# Exploring a minibinder's interface with a bacterial DUF1572 protein

The starting design is a 69-residue minibinder that sits against a helical face of its target, a bacterial DUF1572 family protein.

Target sequence: MVDVAEQLRSECVRRLKESEDRIVKCLGLLSEEQVWRRANAHVVSVGNLVLHLCGNVGQWITSTLGNVPDQRTRDAEFEEQGPLATAELSDRLSRVLISAREVIMQLPPEGFARKWKVQGFEESGTAILLHVVEHMSYHTGQITLHTKLLLDIDTGYYAAKDLNAKG

Starting binder: SRMDEVFGDSPEKYEFAEKVYDRLMNGDRSMSAAEFRAAKAAFMAENGLSEDDYYAFMSDALDALEEEQ

Predicted structure:
């Protein structure tokens, strides 16, 4: 018998890890100055985006689904200008994502359909998981674009894979 | 080595970190959710770890295990 809840847990965990690896790769390529650089007054830095992801994941998964007190200050994520070491950003991201993946793997079957209150919204557990995975991927794409624009490089996420393969 | 720096001479820390790694990265479901929560709580108590200490340790531990692969 196929266990859809278990498949959803596994896929969410896998997708979050994939996004984390891509972000960490970009952070390893950028200088600290580049991590905090803003292209203009209307864009935020890569550093801001990493802090924003830590806040979103922490609030939506760890606090909401894991019943940990919500202490997120969203505005602070975008006000930060550094200096904050690149290694510290990576460490914060890693710790929040380990916590989140543990919570996802422990989510009981009823937690997926149940409604939760988060950030002023009412969402099912399934909607929360899809939101967080989608939001991670969205900002991973922004971080990747910033990295490519700043460094004029290929980030090589699929270097060992034939993406032209059929079937 | 990174393994020595993270785990030292603690087979108990290594064994627990391996279980978490397998659960999160390799889809190991030998423990139920309830069993995992109990094992995590016991591990934290035995090692005197706060939640913050646990996740700091686990970040280093999972990185070390991943590099070993």
């Amino acid at each position: 018998m196929v266990d859809v809840a278990e498949q959803l847990r596994s896929e969410c965990v896998r997708r979050l890890k994939e996004s984390e690896d891509r972000i960490v790769k970009c952070l390893g390529l950028l200088s600290e100055e580049q991590v905090w650089r803003r292209a203009n007054a209307h864009v935020v830095s890569v550093g801001n985006l990493v802090l924003h992801l830590c806040g979103n994941v922490g609030q939506w998964i760890t606090s909401t689904l894991g019943n940990v007190p919500d202490q997120r200050t969203r505005d602070a994520e975008f006000e930060e200008q550094g200096p904050l070491a690149t290694a510290e950003l990576s460490d914060r991201l890693s710790r929040v994502l380990i916590s989140a993946r543990e919570v996802i793997m422990q989510l009981p079957p009823e937690g997926f359909a149940r409604k939760w209150k988060v950030q002023g919204f009412e969402e099912s557990g399934t909607a929360i998981l899809l939101h967080v995975v989608e939001h991670m991927s969205y900002h991973t794409g922004q971080i990747t674009l910033h990295t490519k624009l700043l460094l004029d490089i290929d980030t090589g996420y699929y270097a060992a894979k034939d993406l032209n393969a059929k079937g | 080595s990174r393994m020595d720096e993270v785990f030292g001479d603690s087979p108990e820390k290594y064994e627990f970190a391996e279980k978490v790694y397998d659960r999160l990265m390799n889809g190991d479901r030998s423990m139920s959710a309830a069993e995992f929560r109990a094992a995590k709580a016991a591990f934290m108590a035995e090692n005197g770890l706060s939640e913050d200490d646990y996740y700091a340790f686990m970040s280093d531990a999972l990185d070390a295990l991943e590099e070993e692969q």

The binder's helix 4 lies along the target's Ser94 to Glu102, while helix 3 meets Glu102 and Gln106. Helix 2 and the loop after it reach the target's Glu6, Lys17, Arg101 and Met105.

All structures and binding changes here are computed predictions, not measurements. Substitutions are always in the binder, and each design is built on and compared with the best so far, called the reference.

## 1. What does K13L + A17S do?

Computed binding goes up, and this design becomes the reference. Neither helix 2 position holds a steady target contact before or after. The binder's Leu24 gains contact with the target's Glu102 as the binder's Tyr54 stops resting against it, but this does not clearly explain the gain.

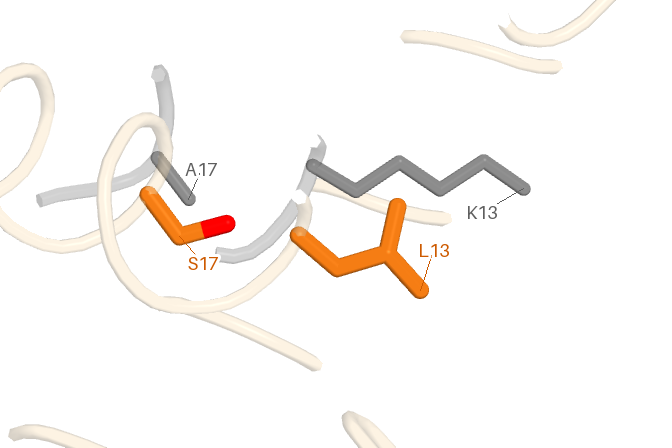
K13L + A17S, with no target residue near enough to draw; close-ups show old side chains in gray, new ones in orange and target residues in blue. Throughout, dashed lines are the polar contacts of just the one model drawn; the text follows the consensus of the predictions, so the two can differ.

## 2. How does E46R fare?

Computed binding stays about level, so the reference stands. Neither side chain at this helix 3 position engages the target steadily, which probably explains why reversing the charge matters little.

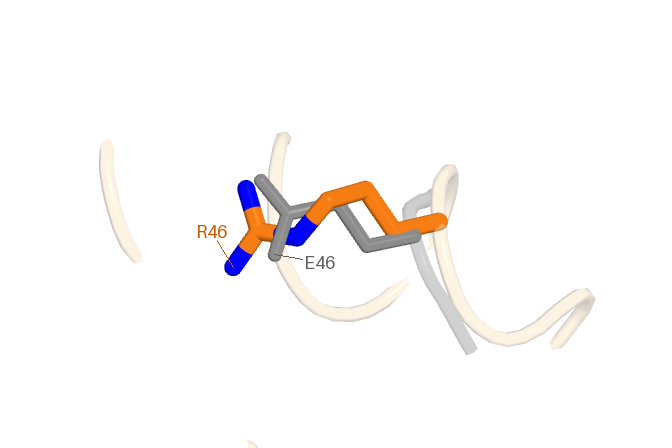
E46R, with no target residue close enough to show.

## 3. What happens with F36R?

Computed binding goes down. In helix 3, Phe36 lies against the target's Glu102. Arginine meets Gln106 instead, and the binder shifts, pulling its Leu24 off the target's Arg101 and Glu102. The flat ring may seat the binder better than a flexible, charged chain.

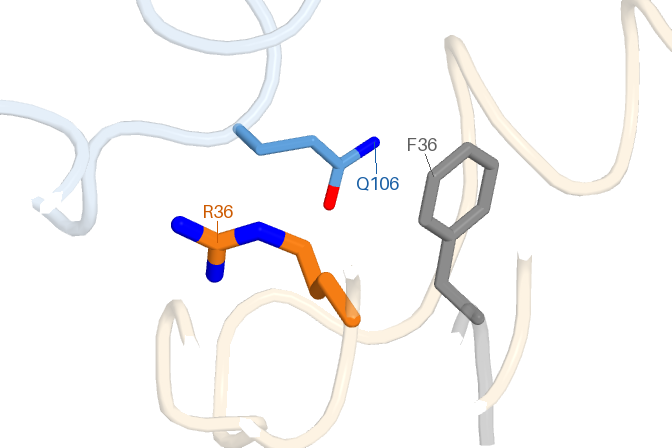
F36R beside target Gln106, with the old binder overlaid on the new pose.

## 4. What about S59H?

Computed binding falls. Ser59, in helix 4, hydrogen-bonds to the target's Ser94, whereas histidine only grazes Ser94 and Ile98. The bulkier ring seems unable to stand in for the small hydroxyl.

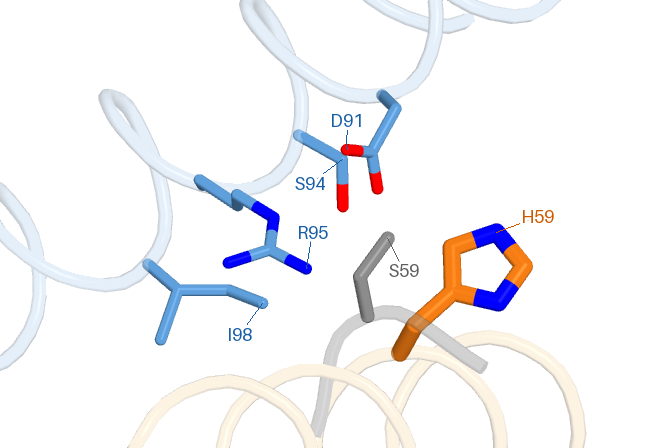
S59H with target Asp91, Ser94, Arg95 and Ile98.

## 5. What follows from L62A?

Computed binding drops sharply, and the binder can no longer be placed reliably. Leu62, in helix 4, covers the target's Ile98. Alanine is probably too short to shield that hydrophobic side chain.

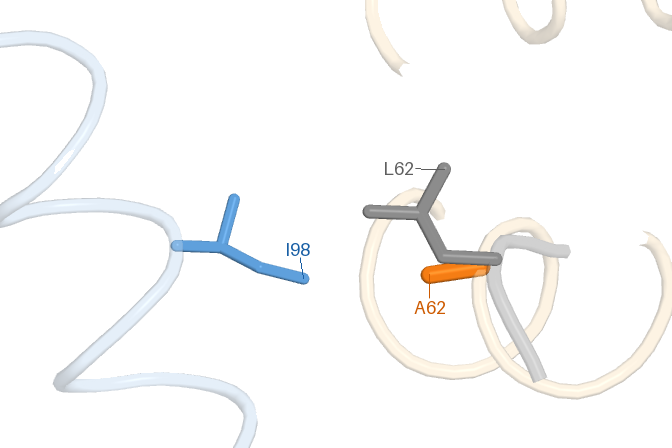
L62A next to target Ile98.

## 6. Where does R37F lead?

Computed binding goes far down. Arg37, in helix 3, hydrogen-bonds to the target's Gln106. Phenylalanine cannot, and it settles against the target's Thr62, Val68, Glu102 and Val103 as the binder moves. That new packing apparently fails to repay the disrupted contacts.

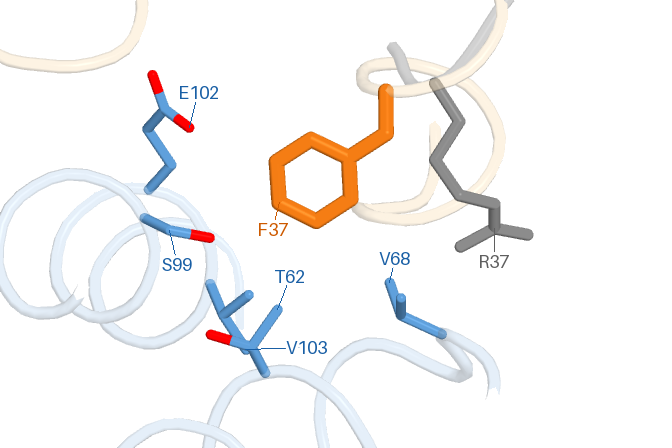
R37F with target Thr62, Val68, Ser99, Glu102 and Val103, the old binder overlaid on the new pose.

## 7. What does R29E + S59N change?

Computed binding falls steeply, leaving the pose uncertain. The binder's loop residue Arg29 forms a salt bridge with the target's Glu6 and hydrogen-bonds to the backbone of Met105. Glutamate can do neither and could repel Glu6. Asparagine may also upset the bond to the target's Ser94, so the blame cannot be divided.

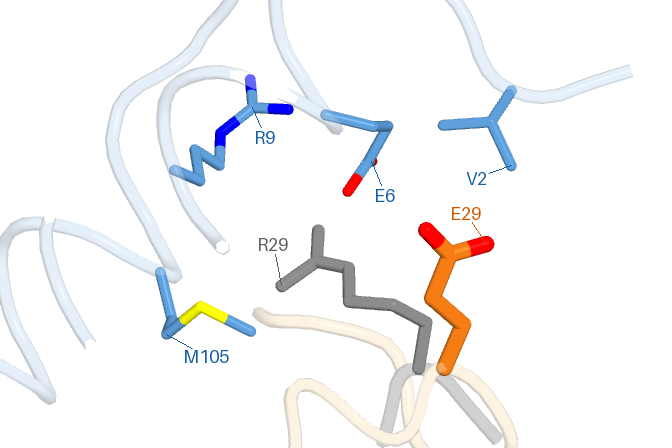
R29E laid onto the earlier pose, with target Val2, Glu6, Arg9 and Met105.

## 8. How does M25E + A56P turn out?

Computed binding goes up substantially, making this the new reference. In helix 2, Glu25 keeps methionine's contact with the target's Lys17 and adds a salt bridge to Arg101, a natural fit between two positive residues. In helix 4, Pro56 rests against the target's Arg95, which alanine only brushes. Either substitution, or both, could supply the gain.

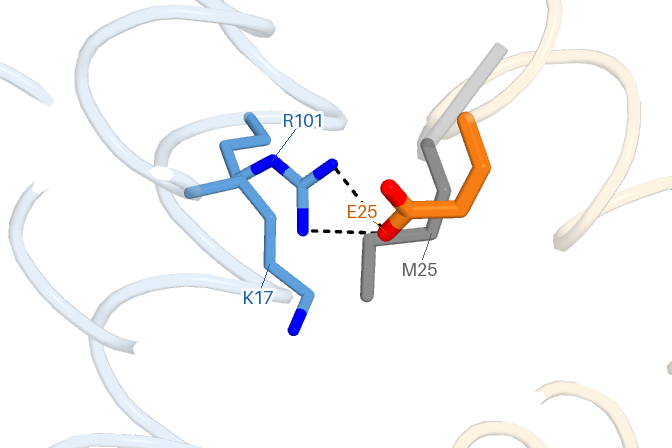
M25E with target Lys17 and Arg101.

## 9. What comes of R23Q + L24Q?

Computed binding goes down. In helix 2, Gln23 touches the target's Met105 as arginine does. Gln24 hydrogen-bonds to the target's Arg101 and the backbone of Ile98, but lacks leucine's contact with Glu102. The binder's Glu25 trades its salt bridge with Arg101 for one with Lys17, and its Asp63 nears the target's like-charged Asp91. The new bonds seem not to offset this rearrangement.

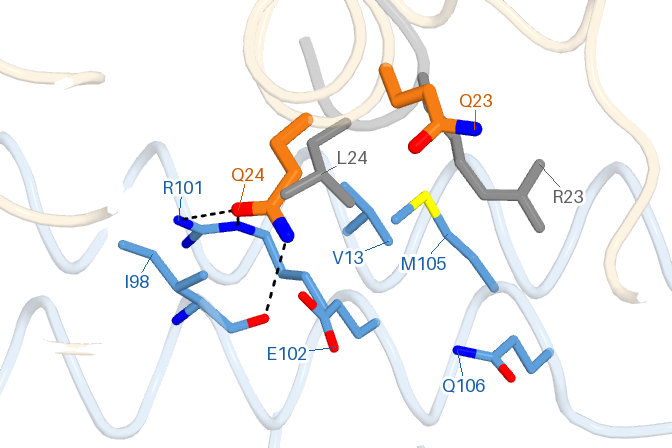
R23Q + L24Q among target Val13, Ile98, Arg101, Glu102, Met105 and Gln106.

## 10. What is the effect of L24E + R29H?

Computed binding is much weaker, with no dependable placement. The binder's Leu24 nestles against the target's Arg101 and Glu102, so glutamate could bring like charges together. Histidine, shorter than Arg29 and mostly neutral, is unlikely to keep the salt bridge to the target's Glu6. Either could be responsible.

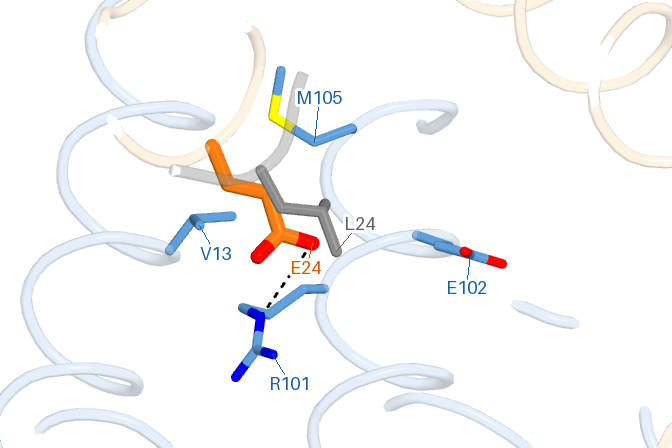
L24E with target Val13, Arg101, Glu102 and Met105.

## 11. What does K40P + E66R do?

Computed binding plunges, and the pose becomes unclear. The binder's Lys40 pairs with the target's Glu102, and its Glu66 with the target's Lys17. Both salt bridges lose their binder partner, and proline may also distort helix 3. Arg66 might suit the target's nearby Asp21, but any such benefit is hidden.

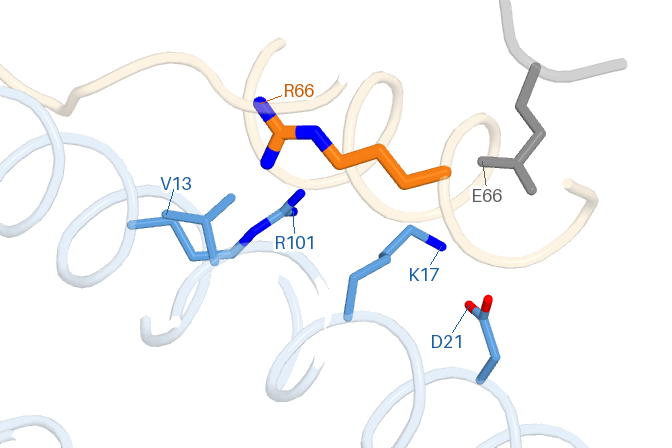
E66R laid onto the earlier pose, with target Val13, Lys17, Asp21 and Arg101.

## 12. How does L24W + Y55T fare?

Computed binding goes down heavily, and no trustworthy pose emerges. Tyr55, in helix 4, spans the target's Arg95, Ile98 and Ser99 and hydrogen-bonds to Glu102. Threonine probably lacks that reach, while tryptophan may crowd Leu24's place by the target's Arg101. Their effects cannot be separated.

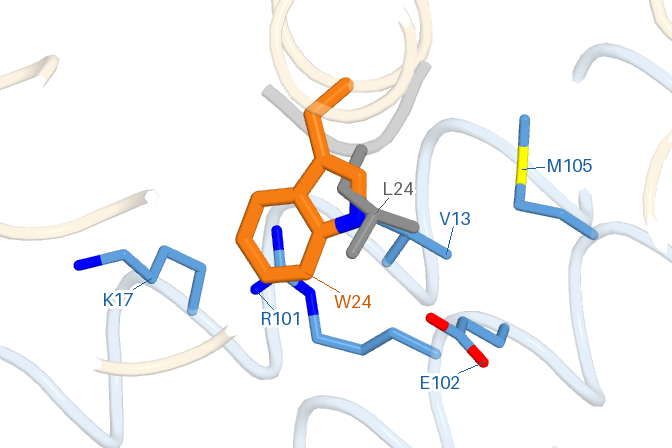
L24W laid onto the earlier pose, with target Val13, Lys17, Arg101, Glu102 and Met105.

## 13. What happens with F36Y + Y55E?

Computed binding takes a large fall, again without a reliable pose. Tyrosine adds a hydroxyl to the binder's Phe36 ring, which lies against the target's Glu102 and Gln106. Glu55 replaces a broad aromatic contact with a negative charge near Glu102. That looks the harsher change, though neither is tested alone.

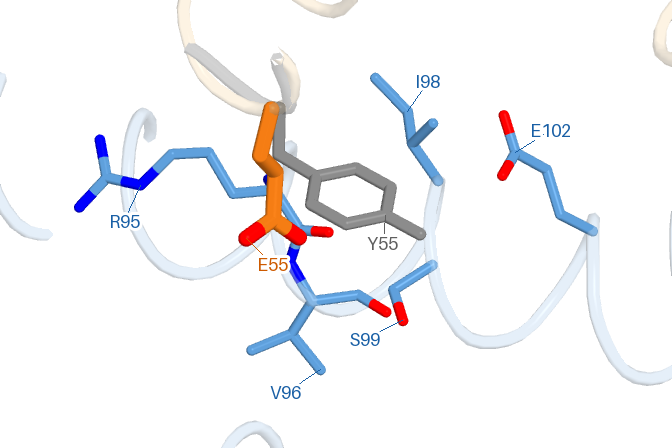
Y55E laid onto the earlier pose, with target Arg95, Val96, Ile98, Ser99 and Glu102.

## 14. What about S59F?

Computed binding drops a long way, and the binder's position is uncertain. Phenylalanine has no hydroxyl to offer the target's Ser94. Together with the histidine result, this suggests a tight spot suited to a small polar residue.

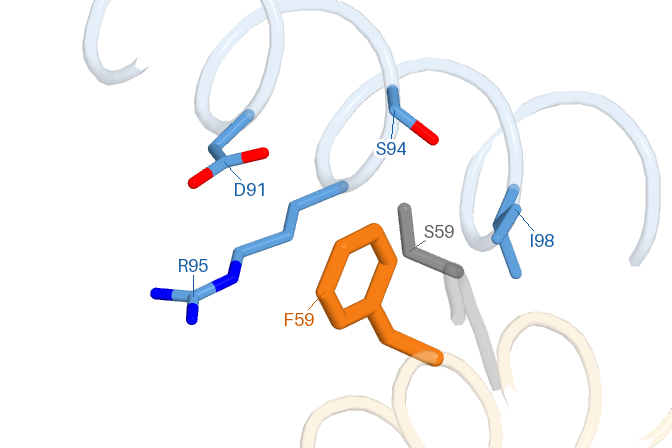
S59F with target Asp91, Ser94, Arg95 and Ile98.

## 15. Where does M58L lead?

Computed binding goes down sharply. Both side chains at this helix 4 position touch the target's Ile98. However, the binder's Arg23 leaves the target's Met105, and its Leu24 and Tyr54 lose packing against Glu102. Branched leucine may fit less well than flexible methionine, though the contacts only partly explain so large a loss.

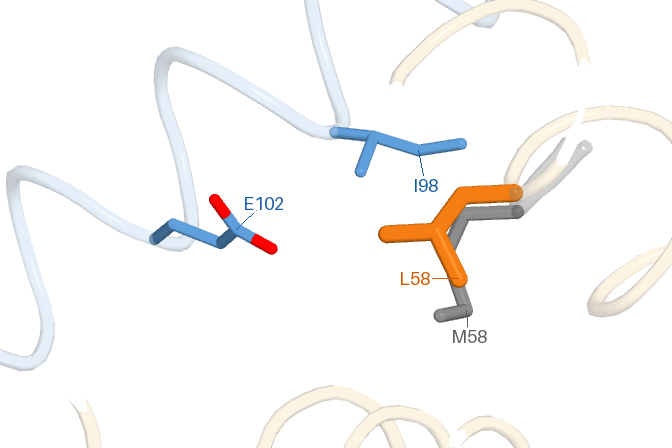
M58L with target Ile98 and Glu102.

## 16. What does R37E change?

Computed binding goes up, and this design takes over as the reference. Here Arg37 simply leans on the target's Gln106, while glutamate also hydrogen-bonds to it. The binder's Arg23 and the backbone of its Ala33 gain hydrogen bonds to Gln106 too. The shorter side chain may let these partners gather around the amide, which can both donate and accept bonds.

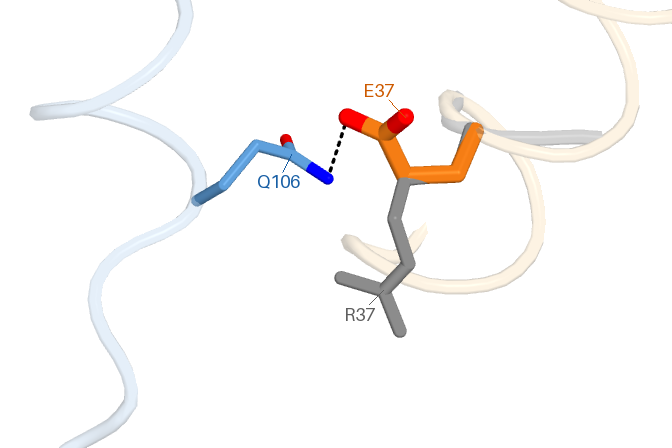
R37E beside target Gln106.

## 17. What follows from Y54R?

Computed binding falls far, leaving no well-defined pose. Tyr54, in helix 4, lies against the target's Glu102 and hydrogen-bonds to it. Arginine offers a complementary charge, but the ring's shape and hydroxyl placement seem to matter more.

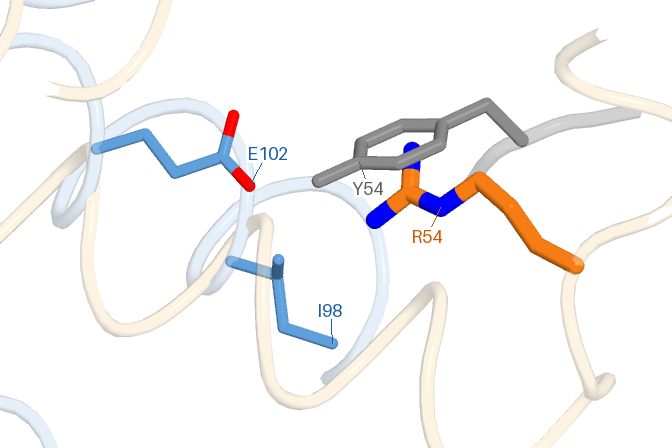
Y54R laid onto the earlier pose, with target Ile98 and Glu102.

## 18. How does P56V turn out?

Computed binding is essentially unchanged, and the reference keeps Pro56. Valine meets the target's Arg95 just as proline does, suggesting that a compact nonpolar side chain is enough here.

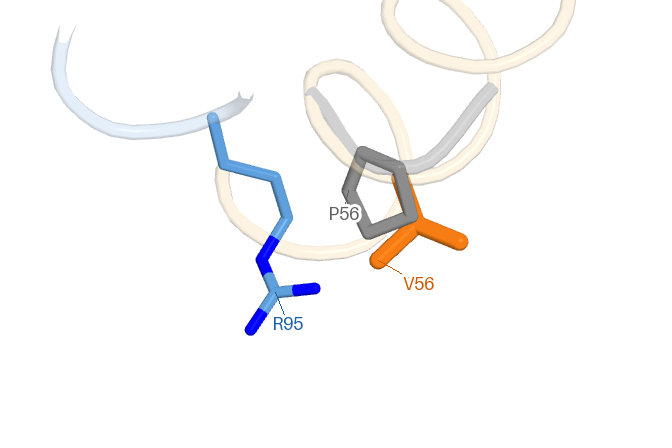
P56V next to target Arg95.

## What this target wants

The best design is number 16, which carries K13L + A17S + M25E + R37E + A56P. Its interface is confidently predicted, and its computed binding is far above that of the starting design.

Final binder: SRMDEVFGDSPELYEFSEKVYDRLENGDRSMSAAEFEAAKAAFMAENGLSEDDYYPFMSDALDALEEEQ

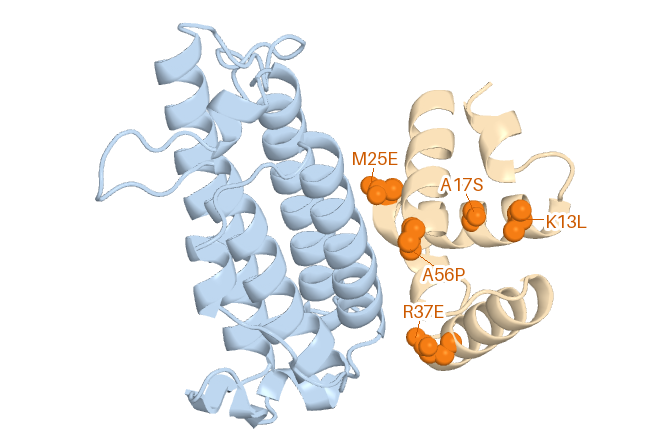
The final complex, with the target in pale blue, the binder in pale orange and side chains that differ from the start as orange spheres.

The predictions favor hydrophobic cover for the target's Ile98, from the binder's Met58 and Leu62. Around the target's Glu102 they favor the aromatic rings of Phe36 and Tyr54. Binder position 59 suits a small serine that bonds to the target's Ser94, position 37 suits glutamate facing Gln106, and position 56 accepts proline or valine against Arg95.

Other preferences rest on paired substitutions and are less certain. They include keeping the binder's Leu24 and Tyr55, and matching charges: binder Glu25 with target Arg101, Arg29 with Glu6, Lys40 with Glu102, and Glu66 with Lys17.

The predictions argue against bulky rings at binder positions 37 and 59, trimming Leu62, and swapping Met58 for leucine. They also disfavor replacing Phe36 or Tyr54 with arginine, even though a negative charge waits on the target.